# Side-chain substitutions in an antibody Fv against a cupin

Target, a cupin from Actinomycetes: MTRVRRLADVDVPVEALPSDEVVAGAPAAGTVALATIGGAEVGLWRMTEGTATDVEVDEAFVVLSGRATIRFAGGEAIEIASGDLVTLVAGERTEWTVHEALTKLYVA

Starting Fv, numbered sequentially along its heavy (H:) and light (L:) chains: VH: QVQLVQSGAEVKKPGASVKVSCKASGYTLTSVYINWMRQAPGQGLEWMGWIRSFDRVITYADKFQGRVTFTLDTSISTAYMELSRLRSDDTAVYYCARQLLHHPPLLKFKWGQGTLVTVSS VL: DVVMTQSPLSLPVTLGQPASISCRSSQSLVDSNGYNLLHWYLQKPGQSPQLLIYLVSTPLWGVPDRFSGSGSGTDFTLKISRVEAEDVGVYYCMQNLDGKYTFGQGTKLEIK

Structure prediction before any mutation:
């Protein structure tokens, strides 16, 4: 068991998002799972610049680096950046516009 | 583009075992579930279980518990499913399907082309 | 394991008419957070199954407005308000309670 993870040393490989999810640019994304706690997954997610659609799960995350706008189907939009804690609710339909490649630490 | 390429068709006798491979090309199996499904001729989909790549946790469908084994060899980006004590009603097309751990879209699968396993005497 | 029962198994429909598919589970699909863990997939001819509706009623991006899902507990319904030729295929409900998946038997929708 590794008790300490140096997140700056964790690589998050990305792959191009499926074309049916891409709205603009050529965004790529990837995930690295790090631990499981109480049935929840803890990991890193990264997305490069671009715009893509998603359907969310119950999740809390902290932005470690980068900037994005999340637009929700109901019309709400939020701006997120390093240090922000964000919660998402399962079934929410979103559009992510990543302005600077974003890495988040998530619990879901 | 990511592709899942499965091993070729197999013909087996009752009582034998079969091992189907599923190789991911163009990417490493590092943070995924690999699901195994099957579809008997003229029938619907049947889920057999999944293996989670980062910690090798496995869940088998109850029907297959004790007869099926999932393994991964991440060095060659390949998943395996072995089904033992084959019966004629195990004749089906067997699919591997990649499911990302935490990357939208969840519960979307990337499917292999399928492997026909025929069990006959 | 949870048993999923679909009806009908064969559904011939005239173009432009509505269609309705029922899915019943052997136990409640409500998780500890109150979500009903029931999803709908469509397998079009010659294609792999694709996720159509997530968590009972949330269509994926690009799914036409004529598709809607409803239900709770053990009884769920997929409706197509006006069937089009591209809707032909086999529809599956699928549950994922407790990390185990079960598909229904499938409903083959075809144009008569």
């Amino acid at each position: 068991m590794t008790r300490v993870r140096r997140l700056a040393d964790v690589d998050v490989p990305v792959e191009a998002l499926p074309s049916d999810e891409v709205v603009a640019g050529a965004p790529a994304a990837g995930t690295v799972a790090l631990a499981t706690i109480g049935g929840a997954e803890v990991g890193l997610w990264r997305m490069t610049e671009g715009t893509a659609t998603d359907v969310e799960v119950d999740e809390a995350f902290v932005v470690l680096s980068g900037r994005a706008t999340i637009r929700f189907a109901g019309g709400e939009a939020i701006e997120i950046a390093s240090g922000d804690l964000v919660t998402l609710v399962a079934g929410e339909r979103t559009e992510w516009t990543v302005h600077e490649a974003l890495t988040k630490l998530y619990v879901a | 583009q990511v592709q899942l390429v499965q091993s070729g068709a197999e013909v087996k006798k009752p009582g034998a075992s079969v091992k189907v491979s599923c190789k991911a090309s163009g990417y490493t199996l590092t943070s995924v579930y690999i699901n195994w499904m099957r579809q008997a001729p003229g029938q619907g989909l049947e889920w057999m279980g999944w293996i989670r790549s980062f910690d090798r946790v496995i869940t088998y469908a109850d029907k297959f518990q004790g007869r099926v084994t999932f393994t991964l060899d991440t060095s060659i980006s390949t998943a395996y499913m072995e089904l033992s004590r084959l019966r004629s009603d195990d004749t089906a097309v067997y699919y591997c399907a990649r499911q990302l751990l935490h990357h939208p879209p969840l519960l979307k699968f990337k499917w292999g082309q399928g492997t026909l396993v025929t069990v006959s005497s | 394991d949870v048993v999923m029962t679909q009806s009908p198994l064969s559904l011939p429909v005239t173009l432009g008419q509505p269609a309705s598919i029922s899915c019943r589970s052997s136990q409640s699909l409500v998780d500890s957070n109150g979500y009903n863990l029931l999803h709908w997939y469509l397998q079009k001819p010659g294609q792999s199954p694709q996720l159509l509706i997530y968590l009972v009623s949330t269509p994926l991006w690009g799914v036409p407005d004529r598709f809607s899902g409803s239900g709770s507990g053990t009884d769920f319904t997929l409706k197509i308000s006006r069937v089009e030729a591209e809707d032909v295929g086999v529809y599956y409900c699928m549950q994922n309670l407790d990390g185990k998946y079960t598909f229904g038997q499938g409903t083959k929708l075809e144009i008569k």

All structures and binding outcomes were computed predictions, not measurements.

## Variant 1

The variant carrying H:H102Y, H:H103K and H:P104A had far higher predicted affinity than the start and became the reference.

H:His103 had only grazed the target, whereas H:Lys103 formed salt bridges with target Asp54 and Glu56, hydrogen-bonded to the Val55 backbone and lay against Val57. H:Tyr102 stayed among target Thr31, Trp45, Glu59 and Tyr106, losing a backbone hydrogen bond to Thr31 but gaining a hydrogen bond to Lys104. H:Ala104 made no lasting contact, though removing proline may have let the loop settle, as H:Pro105 now met target Val57. Better polar pairing probably helped, but no substitution could be credited alone.

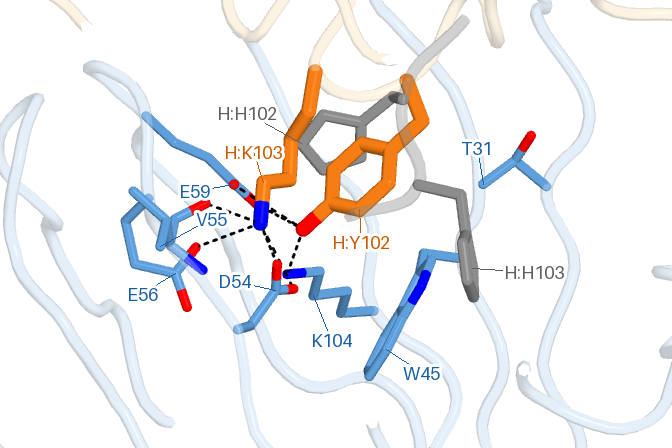
H:H102Y and H:H103K near target Trp45, Asp54, Glu56, Glu59 and Lys104, with old side chains gray, new ones orange and target residues blue. Throughout, dashed lines are the polar contacts of just the one model drawn; the text follows the consensus of the predictions, so the two can differ.

## Variant 2

The binder was modified through H:Y102H and L:W61S, and its predicted affinity fell far below the reference's.

No reliable complex emerged. In the reference, L:Trp61 had covered target Thr53, Asp54, Arg93 and Thr94 and hydrogen-bonded to the Asp54 backbone. Serine was probably too small to replace the indole, although the change at H:102 could also have contributed.

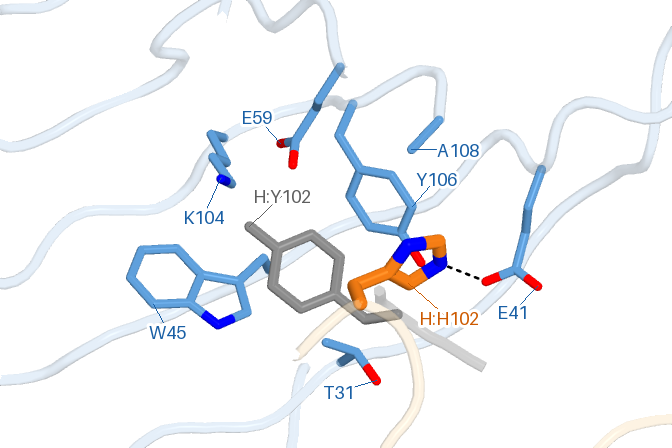
H:Y102H near target Thr31, Trp45, Glu59, Lys104 and Tyr106.

## Variant 3

Taken together, H:F54Y, H:Y102F and L:L60I seemed to hurt predicted binding badly.

The binder could not be placed with confidence. Phenylalanine at H:102 lacked a polar group for the hydrogen bonds to target Glu59 and Lys104, a plausible cost. The other substitutions added a hydroxyl to the ring that had rested on target Ala33, Leu34 and Ala35, and altered the branching beside Val55.

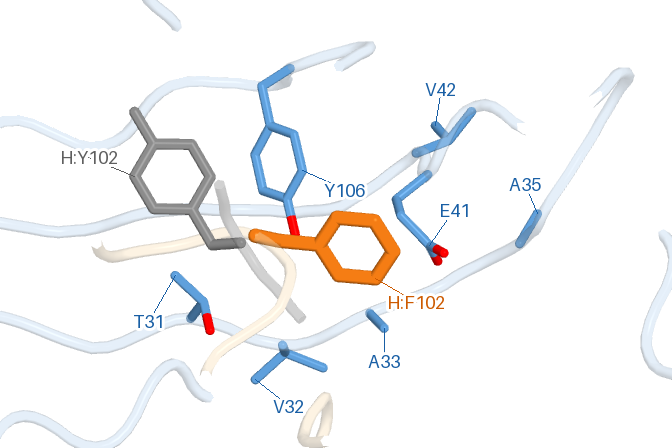
H:Y102F overlaid on the reference pose, near target Thr31, Ala33, Glu41 and Tyr106.

## Variant 4

The binder with H:L101F and H:L106D was predicted to underperform the reference by a wide margin.

H:Phe101 kept leucine's contact with target Glu41 and also reached Ala33. H:Leu106 had leaned on target Val55, but aspartate found no stable partner. The binder shifted, and H:Pro105 left target Val57. A charge facing a nonpolar patch, extra bulk at H:101, or both may have displaced the loop.

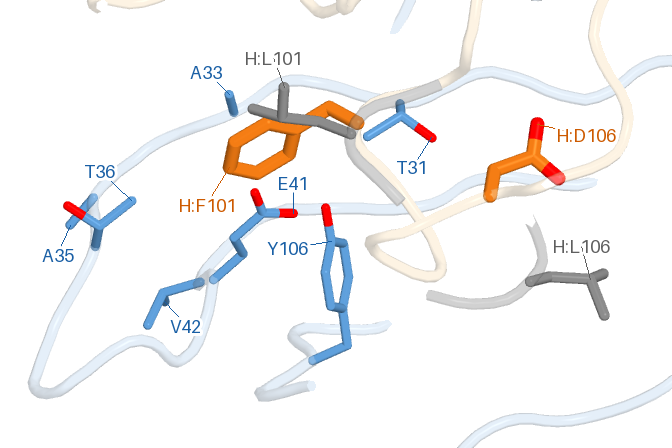
H:L101F and H:L106D, with target Thr31, Ala33, Glu41 and Tyr106.

## Variant 5

With H:K103H, L:P59L and L:L60M installed, the binder was predicted to be about equivalent, and the reference was kept.

H:His103 replaced lysine's salt bridges with hydrogen bonds to the same target residues, Asp54 and Glu56, suggesting that a polar donor could serve without a full charge. L:Leu59 preserved the bond to target Arg93, which came from the binder's backbone, and methionine took over leucine's nonpolar contact with target Val55.

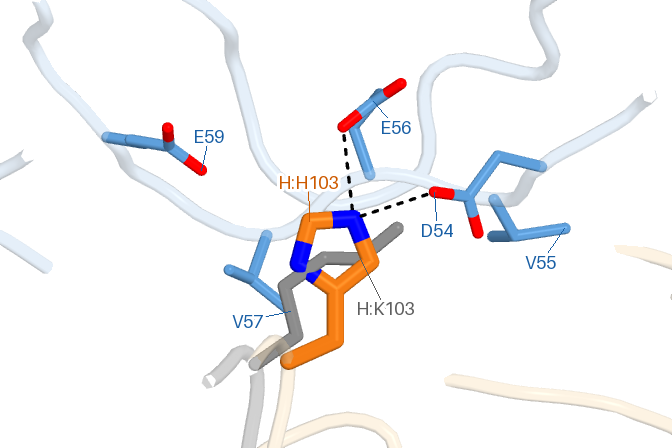
H:K103H near target Asp54, Val55, Glu56 and Val57.

## Variant 6

The variant combining H:Y33F, H:L101Y and H:Y102H had far lower computed affinity than the reference.

It yielded no dependable binding geometry. H:Tyr33 had made no persistent contact, while H:Leu101 had touched target Glu41. As in variant 4, a ring at H:101 accompanied a large loss, which hinted at crowding, but the contacts could not establish the cause.

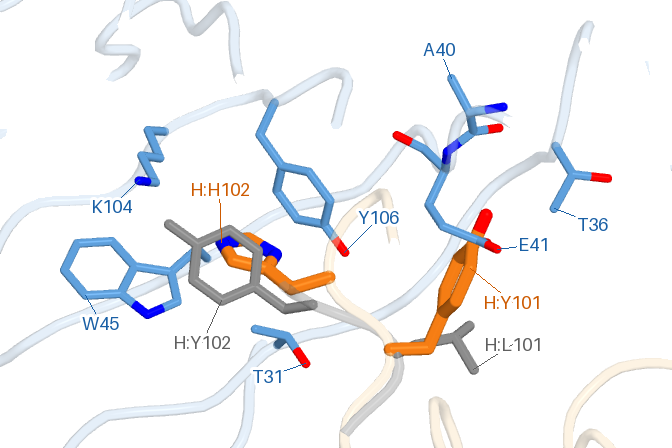
H:Y102H and H:L101Y overlaid on the reference pose, near target Glu41, Trp45, Lys104 and Tyr106.

## Variant 7

When the binder was altered through H:Y27R, H:Y102F and L:L60F, its expected affinity fell steeply.

Its placement was uncertain. H:Tyr27 had only brushed target Glu15. Phenylalanine again removed the hydroxyl at H:102 that could pair with target Glu59 and Lys104, and a rigid ring at L:60 may have fitted poorly against target Val55.

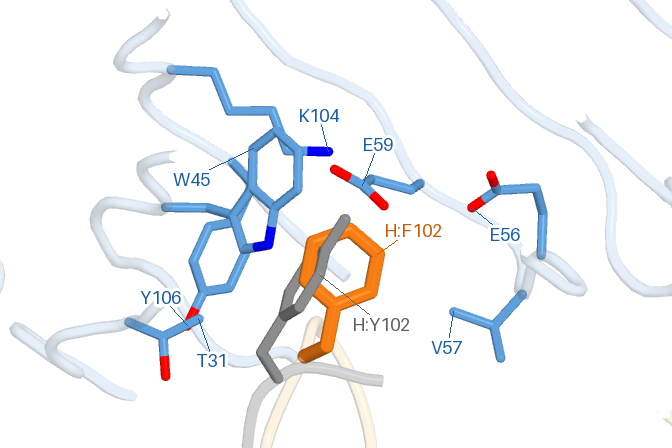
H:Y102F overlaid on the reference pose, near target Trp45, Glu59, Lys104 and Tyr106.

## Variant 8

The pair H:K103L and L:L60Y appeared to damage modelled binding severely.

No convincing complex formed. Leucine could offer target Asp54 and Glu56 neither lysine's charge nor histidine's hydrogen bonds. Tyrosine brought another aromatic ring to L:60, where leucine had met target Val55. Either change could have explained the loss.

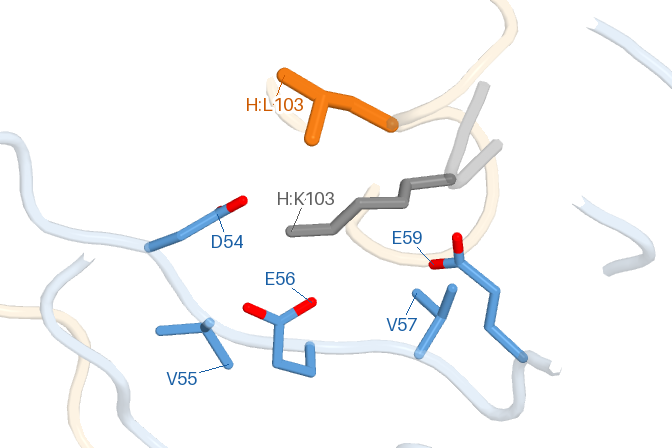
H:K103L near target Asp54, Val55, Glu56 and Val57.

## Variant 9

The binder with H:F54V, H:R98K and H:K103R underperformed the reference in predicted affinity.

Valine lost phenylalanine's hold on target Ala33, Leu34 and Ala35. H:Lys98, though still positive, did not maintain arginine's salt bridge to target Glu15. H:Arg103 kept the bridge to target Asp54 but lost that to Glu56. Reach and shape apparently mattered even when the chemical class was conserved.

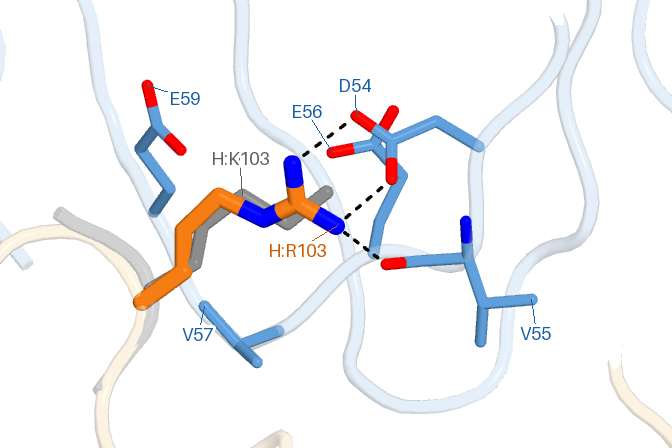
H:K103R near target Asp54, Val55, Glu56 and Val57.

## Variant 10

With H:L101A and H:Y102H installed, the binder was predicted to be superior and became the reference.

H:Ala101 only skimmed target Glu41, where leucine had rested, and H:Tyr33 now lay against that glutamate. H:Ser31 also gained packing with target Ala33. H:His102 retained the hydrogen bonds to target Glu59 and Lys104 and stayed against Thr31, Trp45 and Tyr106. The smaller H:101 may have let neighboring residues approach, though its effect was not isolated. Histidine's success here also pointed toward the accompanying substitutions as the trouble in variants 2 and 6.

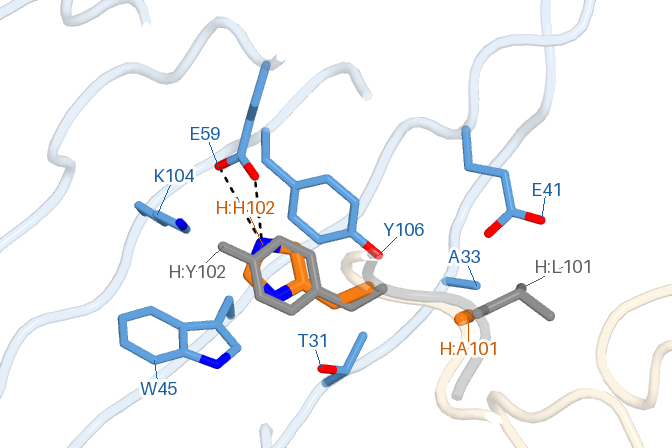
H:Y102H and H:L101A near target Ala33, Glu41, Trp45, Glu59 and Lys104.

## Variant 11

The variant bearing H:R98Q, L:L60Y and L:W61P had far lower predicted affinity than the new reference.

No trustworthy arrangement was found. Glutamine removed the charge that had paired with target Glu15, tyrosine enlarged the side chain facing Val55, and proline lacked the indole that had spanned Thr53, Asp54, Arg93 and Thr94. Any of these could have been costly.

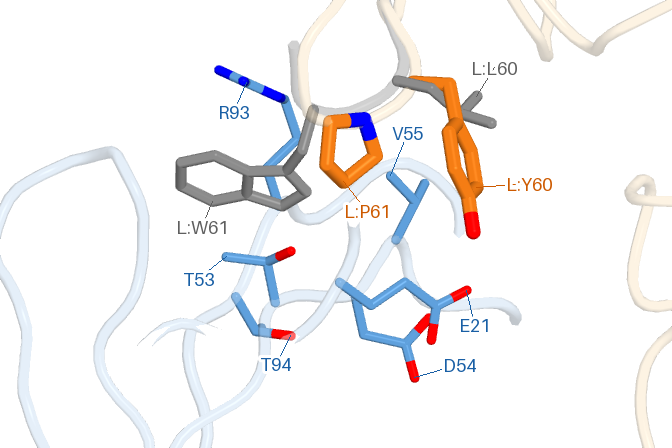
L:W61P and L:L60Y overlaid on the reference pose, near target Thr53, Asp54, Val55, Arg93 and Thr94.

## Variant 12

The binder was changed through H:H102Y and H:P105R, and its predicted affinity held roughly steady, leaving the reference in place.

Tyrosine, like histidine, hydrogen-bonded to target Glu59 and Lys104, suggesting that either polar ring suited this site. H:Arg105 exchanged proline's contact with target Val57 for a hydrogen bond to the Gly39 backbone, while L:Trp61 lost its bond to the target Thr94 backbone. Gains and losses may have balanced.

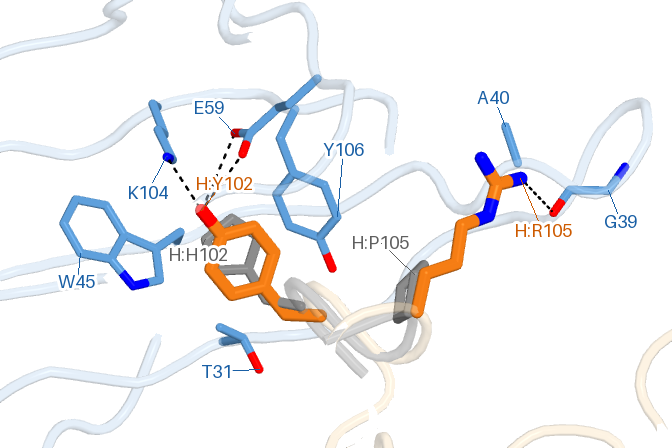
H:H102Y and H:P105R, with target Gly39, Trp45, Glu59 and Lys104.

## Variant 13

In combination, H:Y27L, L:Y35F and L:W61L seemed to weaken computed binding greatly.

H:Tyr27 rested on target Glu15 in this reference, but leucine scarcely reached it. L:Phe35 kept target Ala90 but, lacking a hydroxyl, lost Asp58. L:Leu61 retained only target Thr53 from tryptophan's broad footprint. The salt bridge from H:Arg52 to target Glu41 also disappeared. Nonpolar character alone apparently could not replace these polar aromatic side chains.

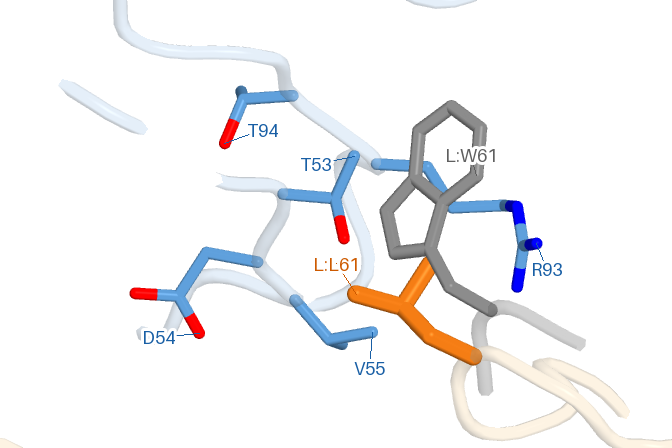
L:W61L near target Thr53, Asp54, Arg93 and Thr94.

## Variant 14

The binder with H:R52L, L:L55Y and L:W61I was predicted to fall far short of the reference.

Its position on the target remained unresolved. H:Leu52 could not form arginine's salt bridge with target Glu41, and L:Tyr55 added bulk where leucine had met target Ala90. Losing L:Trp61 probably contributed too: every variant that replaced it fared far worse, though none changed it alone.

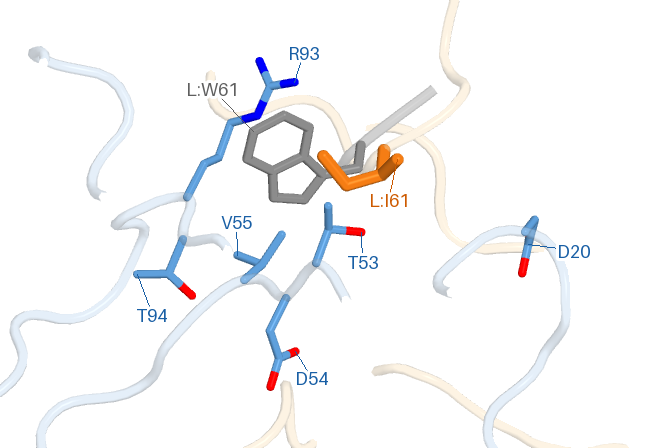
L:W61I near target Thr53, Asp54, Arg93 and Thr94.

## The best design and what the target favored

Variant 10 ranked best, with predicted binding far better than the start's. It carried H:L101A, H:H103K and H:P104A, with H:102 back at its original histidine.

Its sequence: VH: QVQLVQSGAEVKKPGASVKVSCKASGYTLTSVYINWMRQAPGQGLEWMGWIRSFDRVITYADKFQGRVTFTLDTSISTAYMELSRLRSDDTAVYYCARQLAHKAPLLKFKWGQGTLVTVSS VL: DVVMTQSPLSLPVTLGQPASISCRSSQSLVDSNGYNLLHWYLQKPGQSPQLLIYLVSTPLWGVPDRFSGSGSGTDFTLKISRVEAEDVGVYYCMQNLDGKYTFGQGTKLEIK

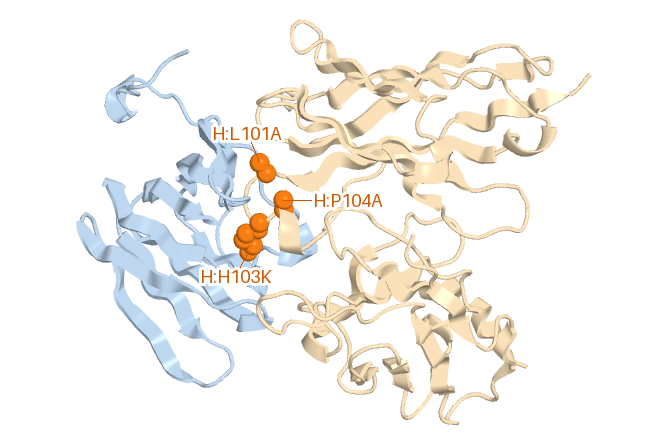
The final complex, with the target pale blue, the binder pale orange and side chains differing from the start as orange spheres.

Because substitutions always came in groups, preferences at single positions remained inferences. In CDR-H3, the predictions favored a small residue at H:101, histidine or tyrosine at H:102 for target Glu59 and Lys104, and lysine or histidine at H:103 for target Asp54 and Glu56, followed by alanine at H:104. Target Val55 was best served by nonpolar, nonaromatic partners: H:Leu106 and leucine or methionine at L:60.

Around this center, the predictions favored L:Trp61 across target Thr53, Asp54, Arg93 and Thr94, H:Phe54 on the target strand from Ala33 to Ala35, and L:Tyr35 bonded to target Asp58. Arginines at H:52 and H:98 paired with target Glu41 and Glu15, respectively. The changes to avoid were rings at H:101 or L:60, an acid at H:106, loss of hydrogen bonding at H:102 or H:103, and smaller side chains in place of L:Trp61.